Engineer: An aspartate on one of the target's helices faces both an arginine and a tyrosine of our nanobody. The target is UPF0235 protein AMS20_00905, from Gemmatimonadales.

Target sequence: MQFHVQPRASRTEVVGWHGDAIKVRLAAPPVDGTANAALLTFLADTLDVPRTSVHLVSGSTSRRKRIAITGRSVEEAYRALGLA

Starting nanobody: QVQLVESGGGSVQAGGSLRLSCVASGDTSRIRISGWFRQAPGKEREGVAALVHVDGETYYADSVKGRFTVSLDNAKNTVYLQMNSLKPEDTALYYCAALVAVYSSRGRVVYDMYWGQGTQVTVSA

A model of the two together, with the target as the first chain:
Amino acid sequence: MQFHVQPRASRTEVVGWHGDAIKVRLAAPPVDGTANAALLTFLADTLDVPRTSVHLVSGSTSRRKRIAITGRSVEEAYRALGLA
Amino acid sequence: QVQLVESGGGSVQAGGSLRLSCVASGDTSRIRISGWFRQAPGKEREGVAALVHVDGETYYADSVKGRFTVSLDNAKNTVYLQMNSLKPEDTALYYCAALVAVYSSRGRVVYDMYWGQGTQVTVSA
């Protein structure tokens, strides 16, 4: 699934679509590496899957990220994110 | 509804050590990431260290790597910052922060950032 990350937000939340990507506002400590960790942890919580079911495929230094999610269908994931 | 209280700040000479503590209370089981920030006079606030609660992974600013260690005592709901080999440049107000999972009115997870009040660290030459 593709995500567009808006950094330096006051809270982490899904806020809709940015083109074909899911738009997420991201609040994270501004220490190298924590933004990606915060995003993946947030998605695991939101989808109610283990942290190991969520991993970054591409976009480690980009606002546009591809994330692999196991244990949920695409439809289940969209519903949990408030997009379906 | 998490409260964070820092302690352990003080004055020390260069080369010395201090350990900061951040005690969390309230809905502490919902804390996902803990971190330390600092702000020196006339400078922007900067991140110092962070710890991810689920797997224990830690992250550090380059300026403190090898000198500072962040750790968690889950039983005491306390996050520590061990600061060794202190330099005058480390002089700042140090804040504890936490990303906490909360539920919106719609029942969806969001993460909110909570902050402590800060503790002063002063390192003299």
């Amino acid at each position: 699934m593709q995500f567009h990350v808006q950094p330096r937000a006051s809270r982490t939340e899904v806020v809709g679509w940015h083109g074909d990507a899911i738009k997420v506002r991201l609040a994270a400590p501004p220490v190298d590496g924590t933004a990606n960790a915060a995003l993946l942890t947030f998605l695991a919580d939101t989808l109610d899957v283990p942290r190991t079911s969520v991993h970054l495929v591409s976009g480690s230094t980009s606002r546009r990220k591809r994330i692999a999610i196991t244990g949920r269908s695409v439809e289940e994931a969209y519903r949990a994110l408030g997009l379906a | 509804q998490v409260q964070l209280v820092e302690s352990g700040g003080g004055s020390v000479q260069a080369g010395g050590s201090l350990r900061l503590s951040c005690v969390a209370s309230g809905d502490t089981s919902r804390i996902r990431i803990s971190g330390w920030f600092r702000q020196a006079p006339g400078k922007e606030r900067e991140g110092v260290a962070a710890l991810v609660h689920v797997d224990g992974e830690t992250y550090y600013a380059d300026s403190v790597k090898g000198r500072f260690t962040v750790s968690l005592d889950n039983a005491k709901n306390t996050v520590y910052l061990q600061m060794n080999s202190l330099k005058p440049e480390d002089t700042a107000l140090y804040y504890c922060a936490a990303l906490v999972a909360v539920y919106s009115s719609r029942g969806r997870v969001v993460y909110d950032m909570y902050w402590g009040q800060g503790t002063q660290v002063t390192v003299s030459a």

What does the site look like?

Analyst: That aspartate, D45, shares a helical surface with the target's T34, A37, A38, T41 and F42. Nearby are a loop running from A27 to G33 and a stretch containing R11, T12 and E13. Numbering is sequential along each chain, with no antibody scheme. The structures and every effect on binding here come from computation, not experiment.

Engineer: What about V109T in the binder's CDR3? The valine only grazes target F42, D45 and T46.

Analyst: Predicted binding is about the same. Threonine settles against target T46, but it is close to valine in size and probably covers little extra surface. The starting design remains the running best.

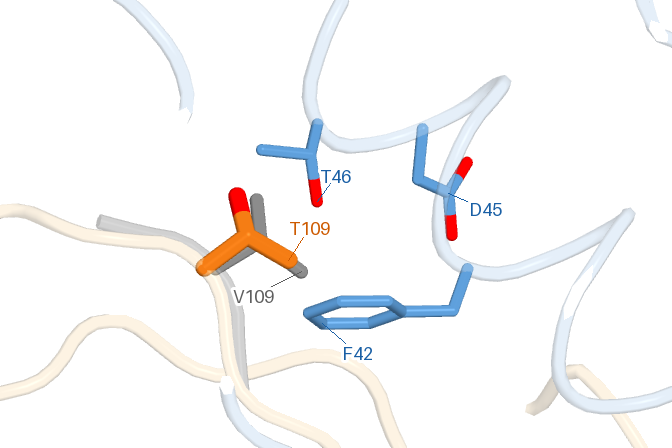
V109T beside target F42, D45 and T46, with the old side chain gray, the new one orange and target residues blue. These views use one predicted model apiece and draw its polar contacts as dashes; the discussion ignores those that don't recur across predictions.

Engineer: And Y111F? This CDR3 tyrosine lies against target T12, T41, F42 and D45. Its backbone pairs with that of T12, and it hydrogen-bonds to D45 and the backbone of T41 and F42.

Analyst: The modelled interaction hardly changes, so the swap is not kept. Phenylalanine retains the packing and backbone pairing but loses the other hydrogen bonds, which suggests the hydroxyl is dispensable.

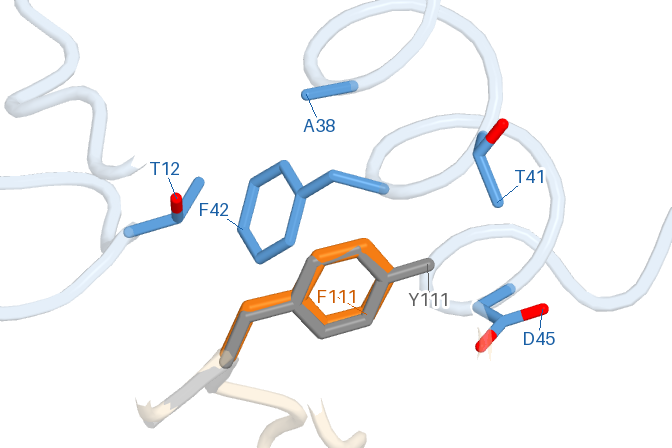
Y111F with target T12, A38, T41, F42 and D45.

Engineer: In CDR1, binder R32 rests on target T41 and D45 and forms a salt bridge with D45. What does R32Y do?

Analyst: It is predicted to impair binding severely, and we keep arginine. The variant has no reliable docked arrangement, so its contacts cannot be described. Tyrosine cannot replace the positive charge, and losing the salt bridge is a plausible cause.

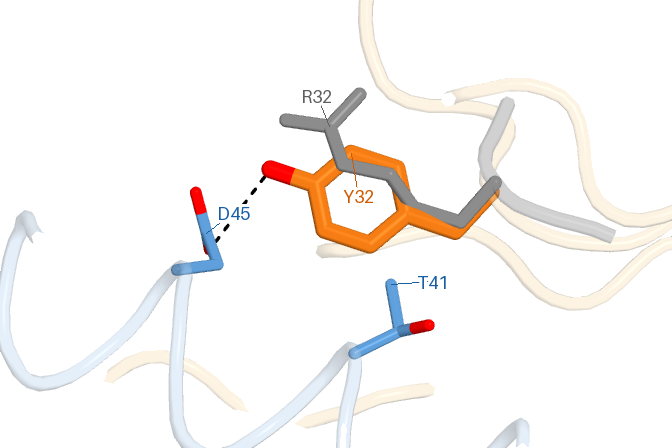
R32Y with target T41 and D45.

Engineer: How does V52L/Y59E fare in CDR2? V52 brushes target A37 and T41, while Y59 lies on G33, T34 and A37.

Analyst: Predicted binding stays level, and neither swap carries forward. L52 packs against target T34 and A37, and E59 against V31 and T34. Binder A50 leaves target P29, while binder D62 no longer sits near the like-charged target D32. Gains and losses may cancel.

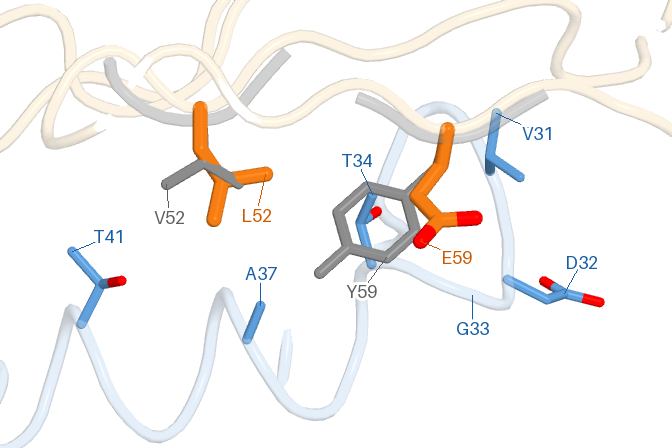
V52L/Y59E with target V31, D32, G33, T34, A37 and T41.

Engineer: What happens with R108W, where the CDR3 arginine touches target G82?

Analyst: The modelled interaction gets weaker, so arginine stays. Tryptophan touches the same glycine, leaving the loss unexplained by contacts. A rigid, bulky ring may suit this edge less than a flexible, charged chain.

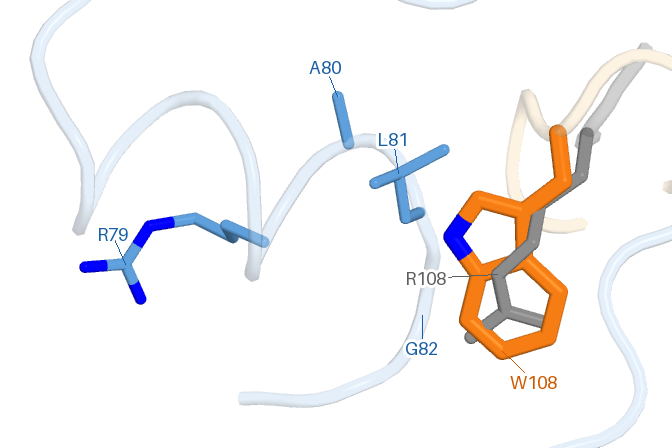
R108W with target R79, A80, L81 and G82.

Engineer: Binder I33, in CDR1, sits against target P29 and A38. What about I33A?

Analyst: Predicted binding is weaker, and the swap is dropped. Alanine makes no lasting contact, and neighbouring binder R32 loses its packing on target T41. Isoleucine probably fills the nonpolar space between the target's loop and helix, where a methyl group falls short.

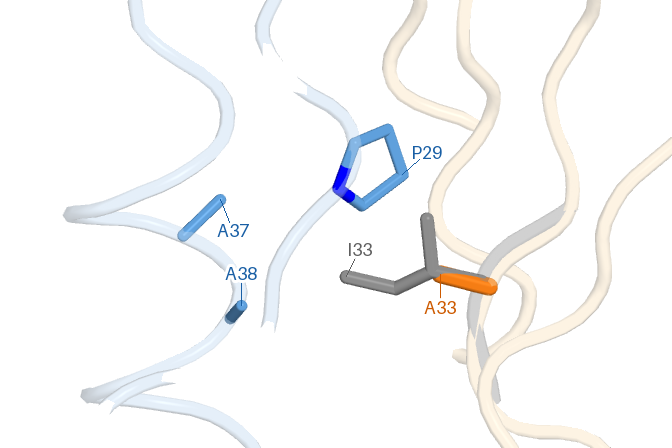
I33A with target P29, A37 and A38.

Engineer: And A50I/D112Y? A50 in CDR2 touches target P29 and T34, and D112 in CDR3 forms a salt bridge with target R11.

Analyst: Together they are predicted to impair binding, so both are set aside. I50 adds contact with target V31, and Y112 leans on R11 without the charge pairing. Crowding at position 50 or the change beside R11 could be responsible, but this variant cannot separate them.

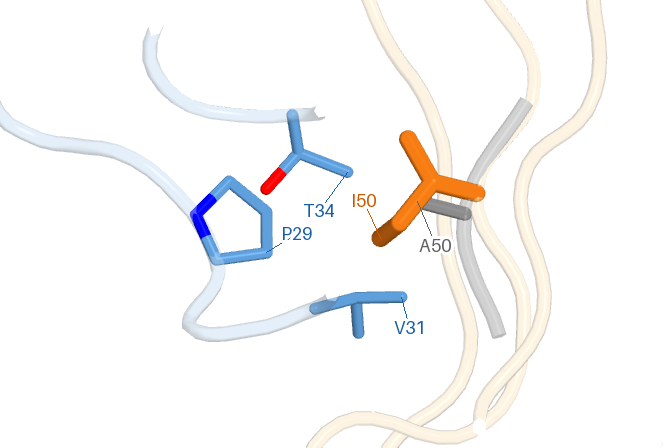
A50I, one swap of the pair, with target P29, V31 and T34.

Engineer: What if D112K alone reverses the charge that pairs with target R11?

Analyst: There is no real change in predicted binding, and aspartate stays. Lysine holds no stable target contact, binder Y59 leaves target T34, and binder M113 gains target P29. The salt bridge appears to be worth little, so its loss alone is unlikely to explain the previous variant.

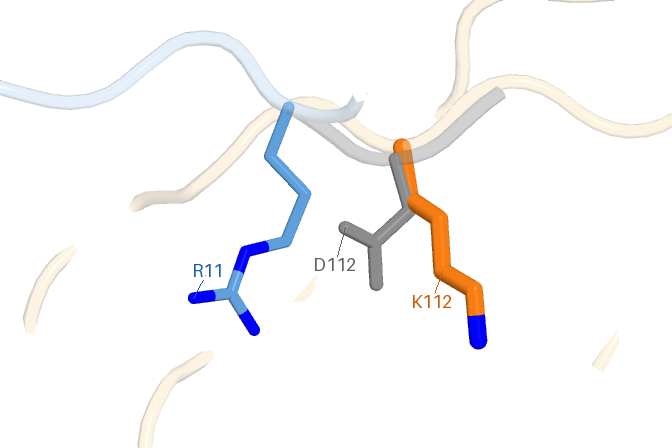
D112K with target R11.

Engineer: How about Y59K, replacing the binder ring that covers target G33, T34 and A37?

Analyst: The modelled interaction holds steady, and the running best is unchanged. Lysine touches only target G33, while binder I33 picks up target T34 and binder M113 picks up P29. With the earlier glutamate variant, this suggests position 59 tolerates quite different side chains.

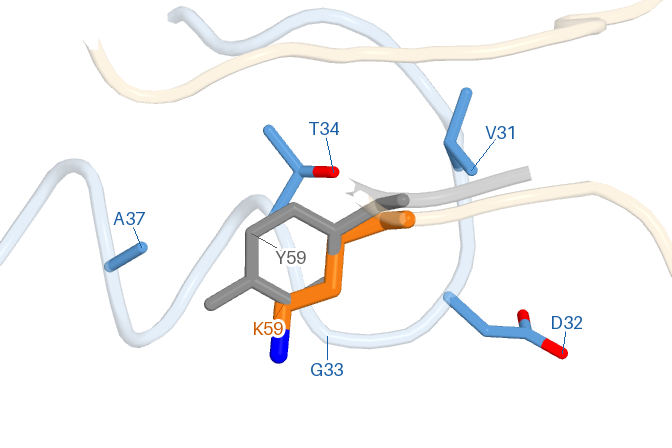
Y59K with target V31, D32, G33, T34 and A37.

Engineer: What does A101V/V110S do in CDR3? A101 scarcely reaches target D45, and V110 rests on target E13.

Analyst: Predicted binding is much as before, and neither is kept. V101 still only grazes D45, S110 skims target R11, T12, E13 and F42, and binder R108 loses target G82. Neither new side chain seems long enough to build a firm contact.

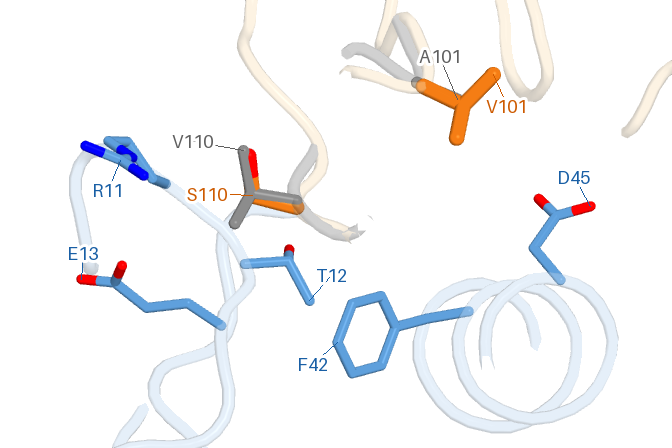
A101V/V110S with target R11, T12, E13, F42 and D45.

Engineer: Take V109I, at the binder valine that lightly brushes target F42, D45 and T46.

Analyst: This swap is predicted to improve binding, and the variant becomes the running best. Isoleucine packs against target D45, and binder D112 gains packing on target R11. The extra carbon probably gives reach that threonine lacked. Even a charged residue like D45 offers some surface for a nonpolar neighbour.

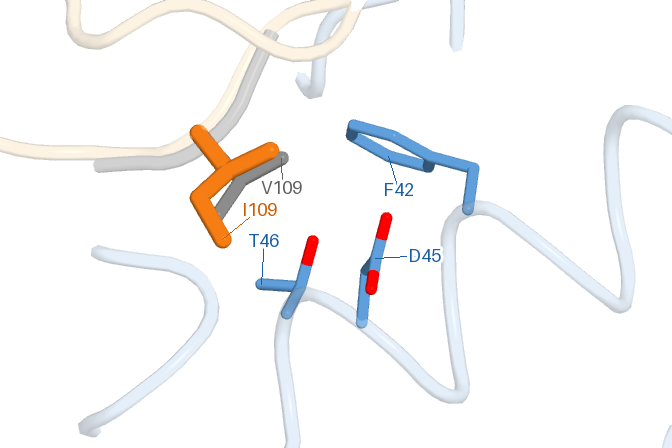
V109I with target F42, D45 and T46.

Engineer: On that background, what about L99K/R108K in CDR3? L99 lies against target A27, A28 and P29, and R108 against G82.

Analyst: The modelled interaction gets much weaker, and both are discarded. K99 keeps only target A27, hydrogen-bonding to its backbone, and K108 bonds to the backbone of target R79. Binder F37 and A50 both lose target P29, and binder D112 loses its packing on R11. A charge beside the nonpolar loop may disrupt packing, though R108K could share the blame.

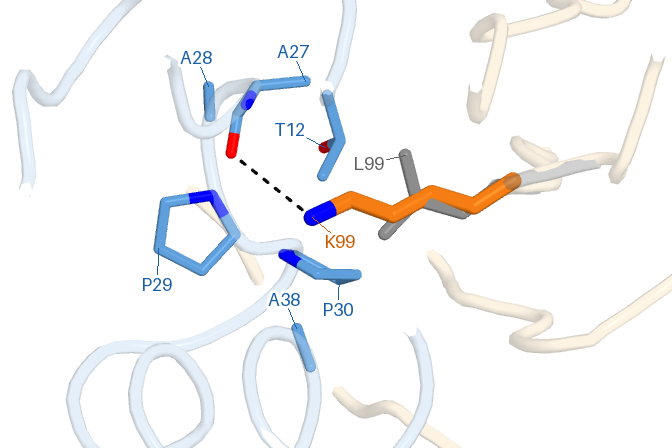
L99K, one swap of the pair, with target T12, A27, A28, P29, P30 and A38.

Engineer: And A101L/S104N, also in CDR3? A101 just brushes target D45, and S104 has no consistent target contact.

Analyst: Predicted binding is stronger, so both join V109I in the running best. L101 packs on target D45, N104 grazes R11 and E13, and binder I109 now meets target F42. Leucine's reach is an appealing explanation, since valine only grazed D45, but neither swap is tested alone.

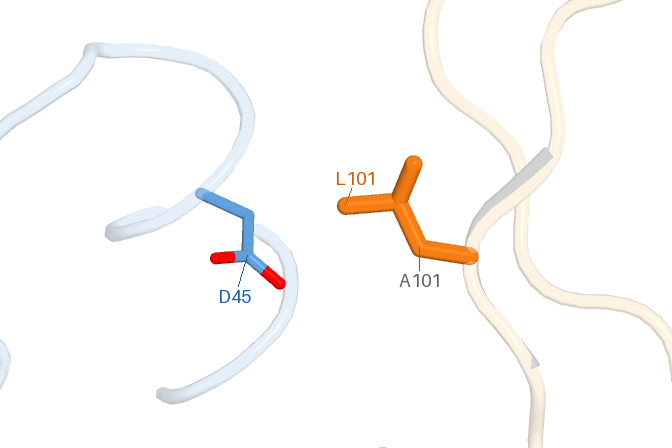
A101L, one swap of the pair, with target D45.

Engineer: Binder D55 in CDR2 has no regular contact with the target. What does D55N do?

Analyst: It leaves predicted binding essentially unchanged and is not adopted. Asparagine only skims target R51, so the position is probably too peripheral for its charge to matter much.

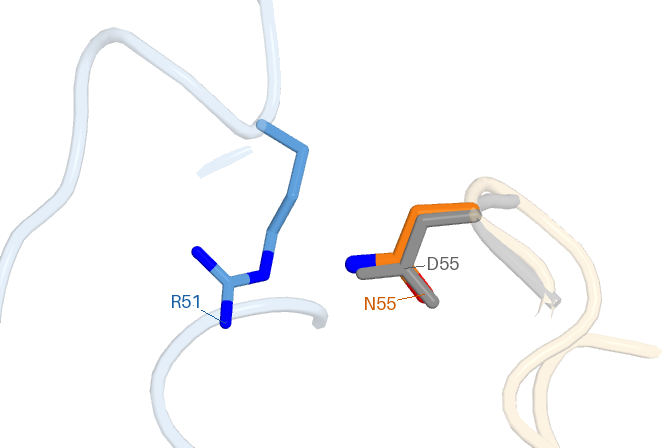
D55N with target R51.

Engineer: What about R30S in CDR1, where the arginine also lacks a stable target contact?

Analyst: The modelled interaction is about as strong as before, and R30 stays. Serine makes no contact either, though binder I33 loses target P29. Unlike binder R32, this arginine has no partner on the target, which probably makes it replaceable.

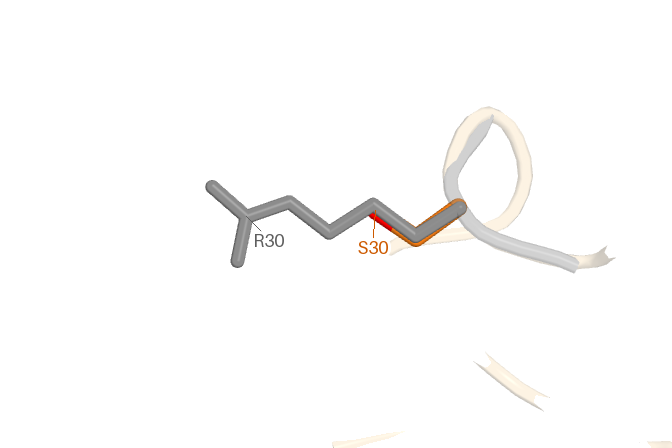
R30S, with no target residue close enough to be drawn.

Engineer: How does V110F fare, at the binder valine resting on target E13?

Analyst: It is predicted to impair binding, so valine remains. Phenylalanine touches target R11 as well as E13, so the contacts alone do not account for the loss. A large ring may sit poorly among these charged residues, where the small serine was tolerated in a pair.

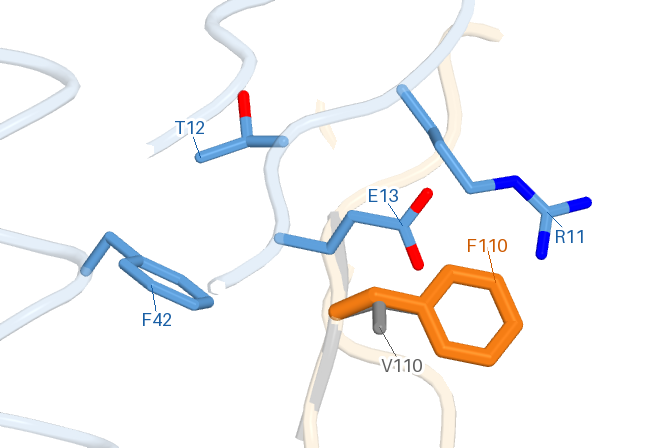
V110F with target R11, T12, E13 and F42.

Engineer: And Y111G? In the running best, this binder tyrosine packs on target T12, T41 and F42, with its hydrogen bonds to the helix and backbone pairing with T12.

Analyst: Predicted binding is weaker, and tyrosine is retained. Glycine keeps only the backbone pairing. Contacts shift elsewhere too: binder R32 loses packing on target D45, binder F37 leaves P29, and binder G47 forms a backbone hydrogen bond with target P30. Since phenylalanine was tolerated, the ring is probably what counts, bridging the target's strand and helix.

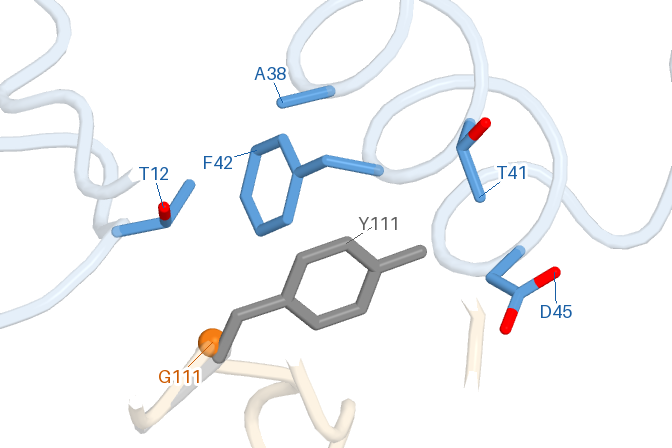
Y111G with target T12, A38, T41, F42 and D45.

Engineer: What about I33A/L101F? Binder I33 meets target P29 and A38, and binder L101 meets D45.

Analyst: The modelled interaction gets weaker, and neither is kept. A33 again loses touch with the target, while F101 still packs on D45. I33A was unfavorable alone and could explain this, so we learn little about phenylalanine at 101.

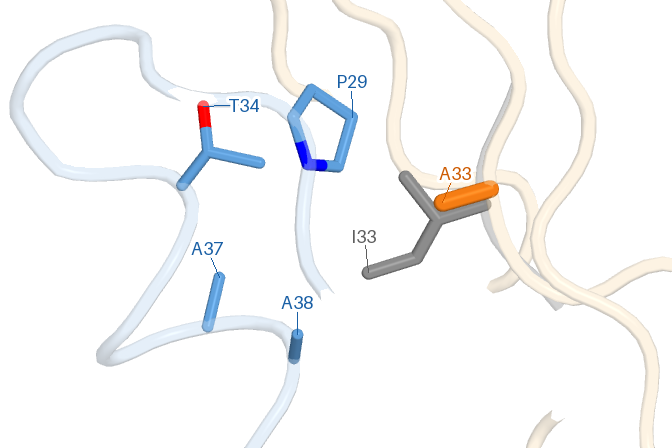
I33A, one swap of the pair, with target P29, T34, A37 and A38.

Engineer: What does V102N do? This CDR3 valine makes no sustained target contact.

Analyst: Predicted binding is stronger, and the variant becomes the running best. Asparagine has no sustained contact either, so the interface does not explain the gain. A polar side chain might suit solvent exposure or the loop's shape, but that is conjecture.

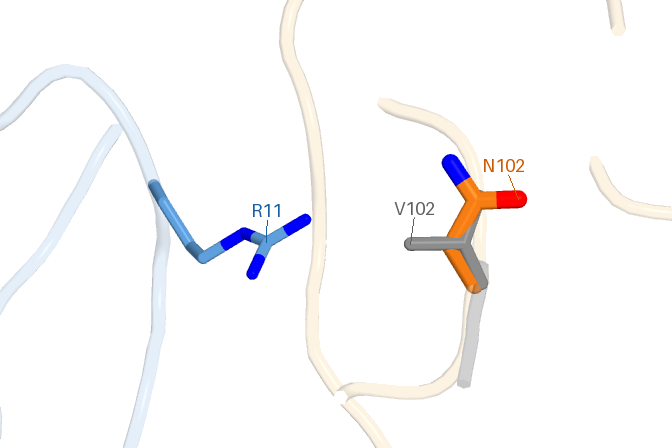
V102N with target R11.

Engineer: Which design is best overall?

Analyst: The one carrying A101L/V102N/S104N/V109I, all in CDR3. Its predicted binding is far stronger than that of the starting design, and its interface is modelled with confidence.

Final nanobody: QVQLVESGGGSVQAGGSLRLSCVASGDTSRIRISGWFRQAPGKEREGVAALVHVDGETYYADSVKGRFTVSLDNAKNTVYLQMNSLKPEDTALYYCAALVLNYNSRGRIVYDMYWGQGTQVTVSA

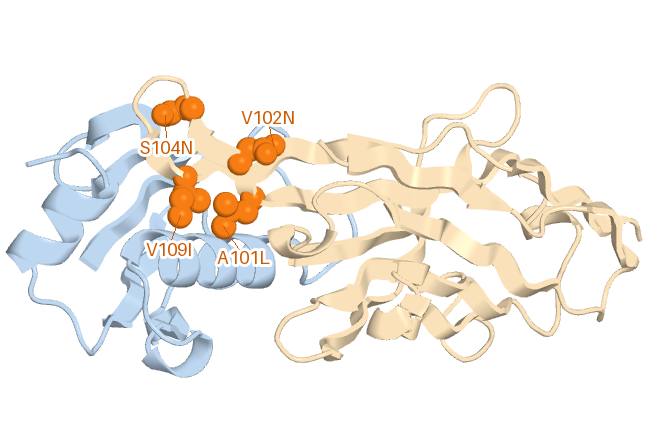
The whole final complex, with the target pale blue, the binder pale orange and the side chains that differ from the start as orange spheres.

Engineer: So what does this target want from a binder?

Analyst: The predictions favor surrounding target D45 with a positive partner, binder R32, and nonpolar packing from I109 and probably L101. They favor an aromatic ring at binder 111, lying between target T12 and the helix at T41 and F42, with the hydroxyl optional. Around target P29 they favor nonpolar side chains, with the clearest evidence for binder I33, and with F37 and L99 also in contact. Arginine is the preferred choice so far at binder 108, and asparagine at 102 is favored for unclear reasons.

Binder positions 30, 55 and 59 look tolerant, and the salt bridge from 112 to target R11 seems optional. The predictions argue against trading R32 for tyrosine, stripping the side chains at 33 or 111, and placing bulky rings at 108 or 110. They also disfavor A50I/D112Y and especially L99K/R108K, although those swaps are judged only as pairs.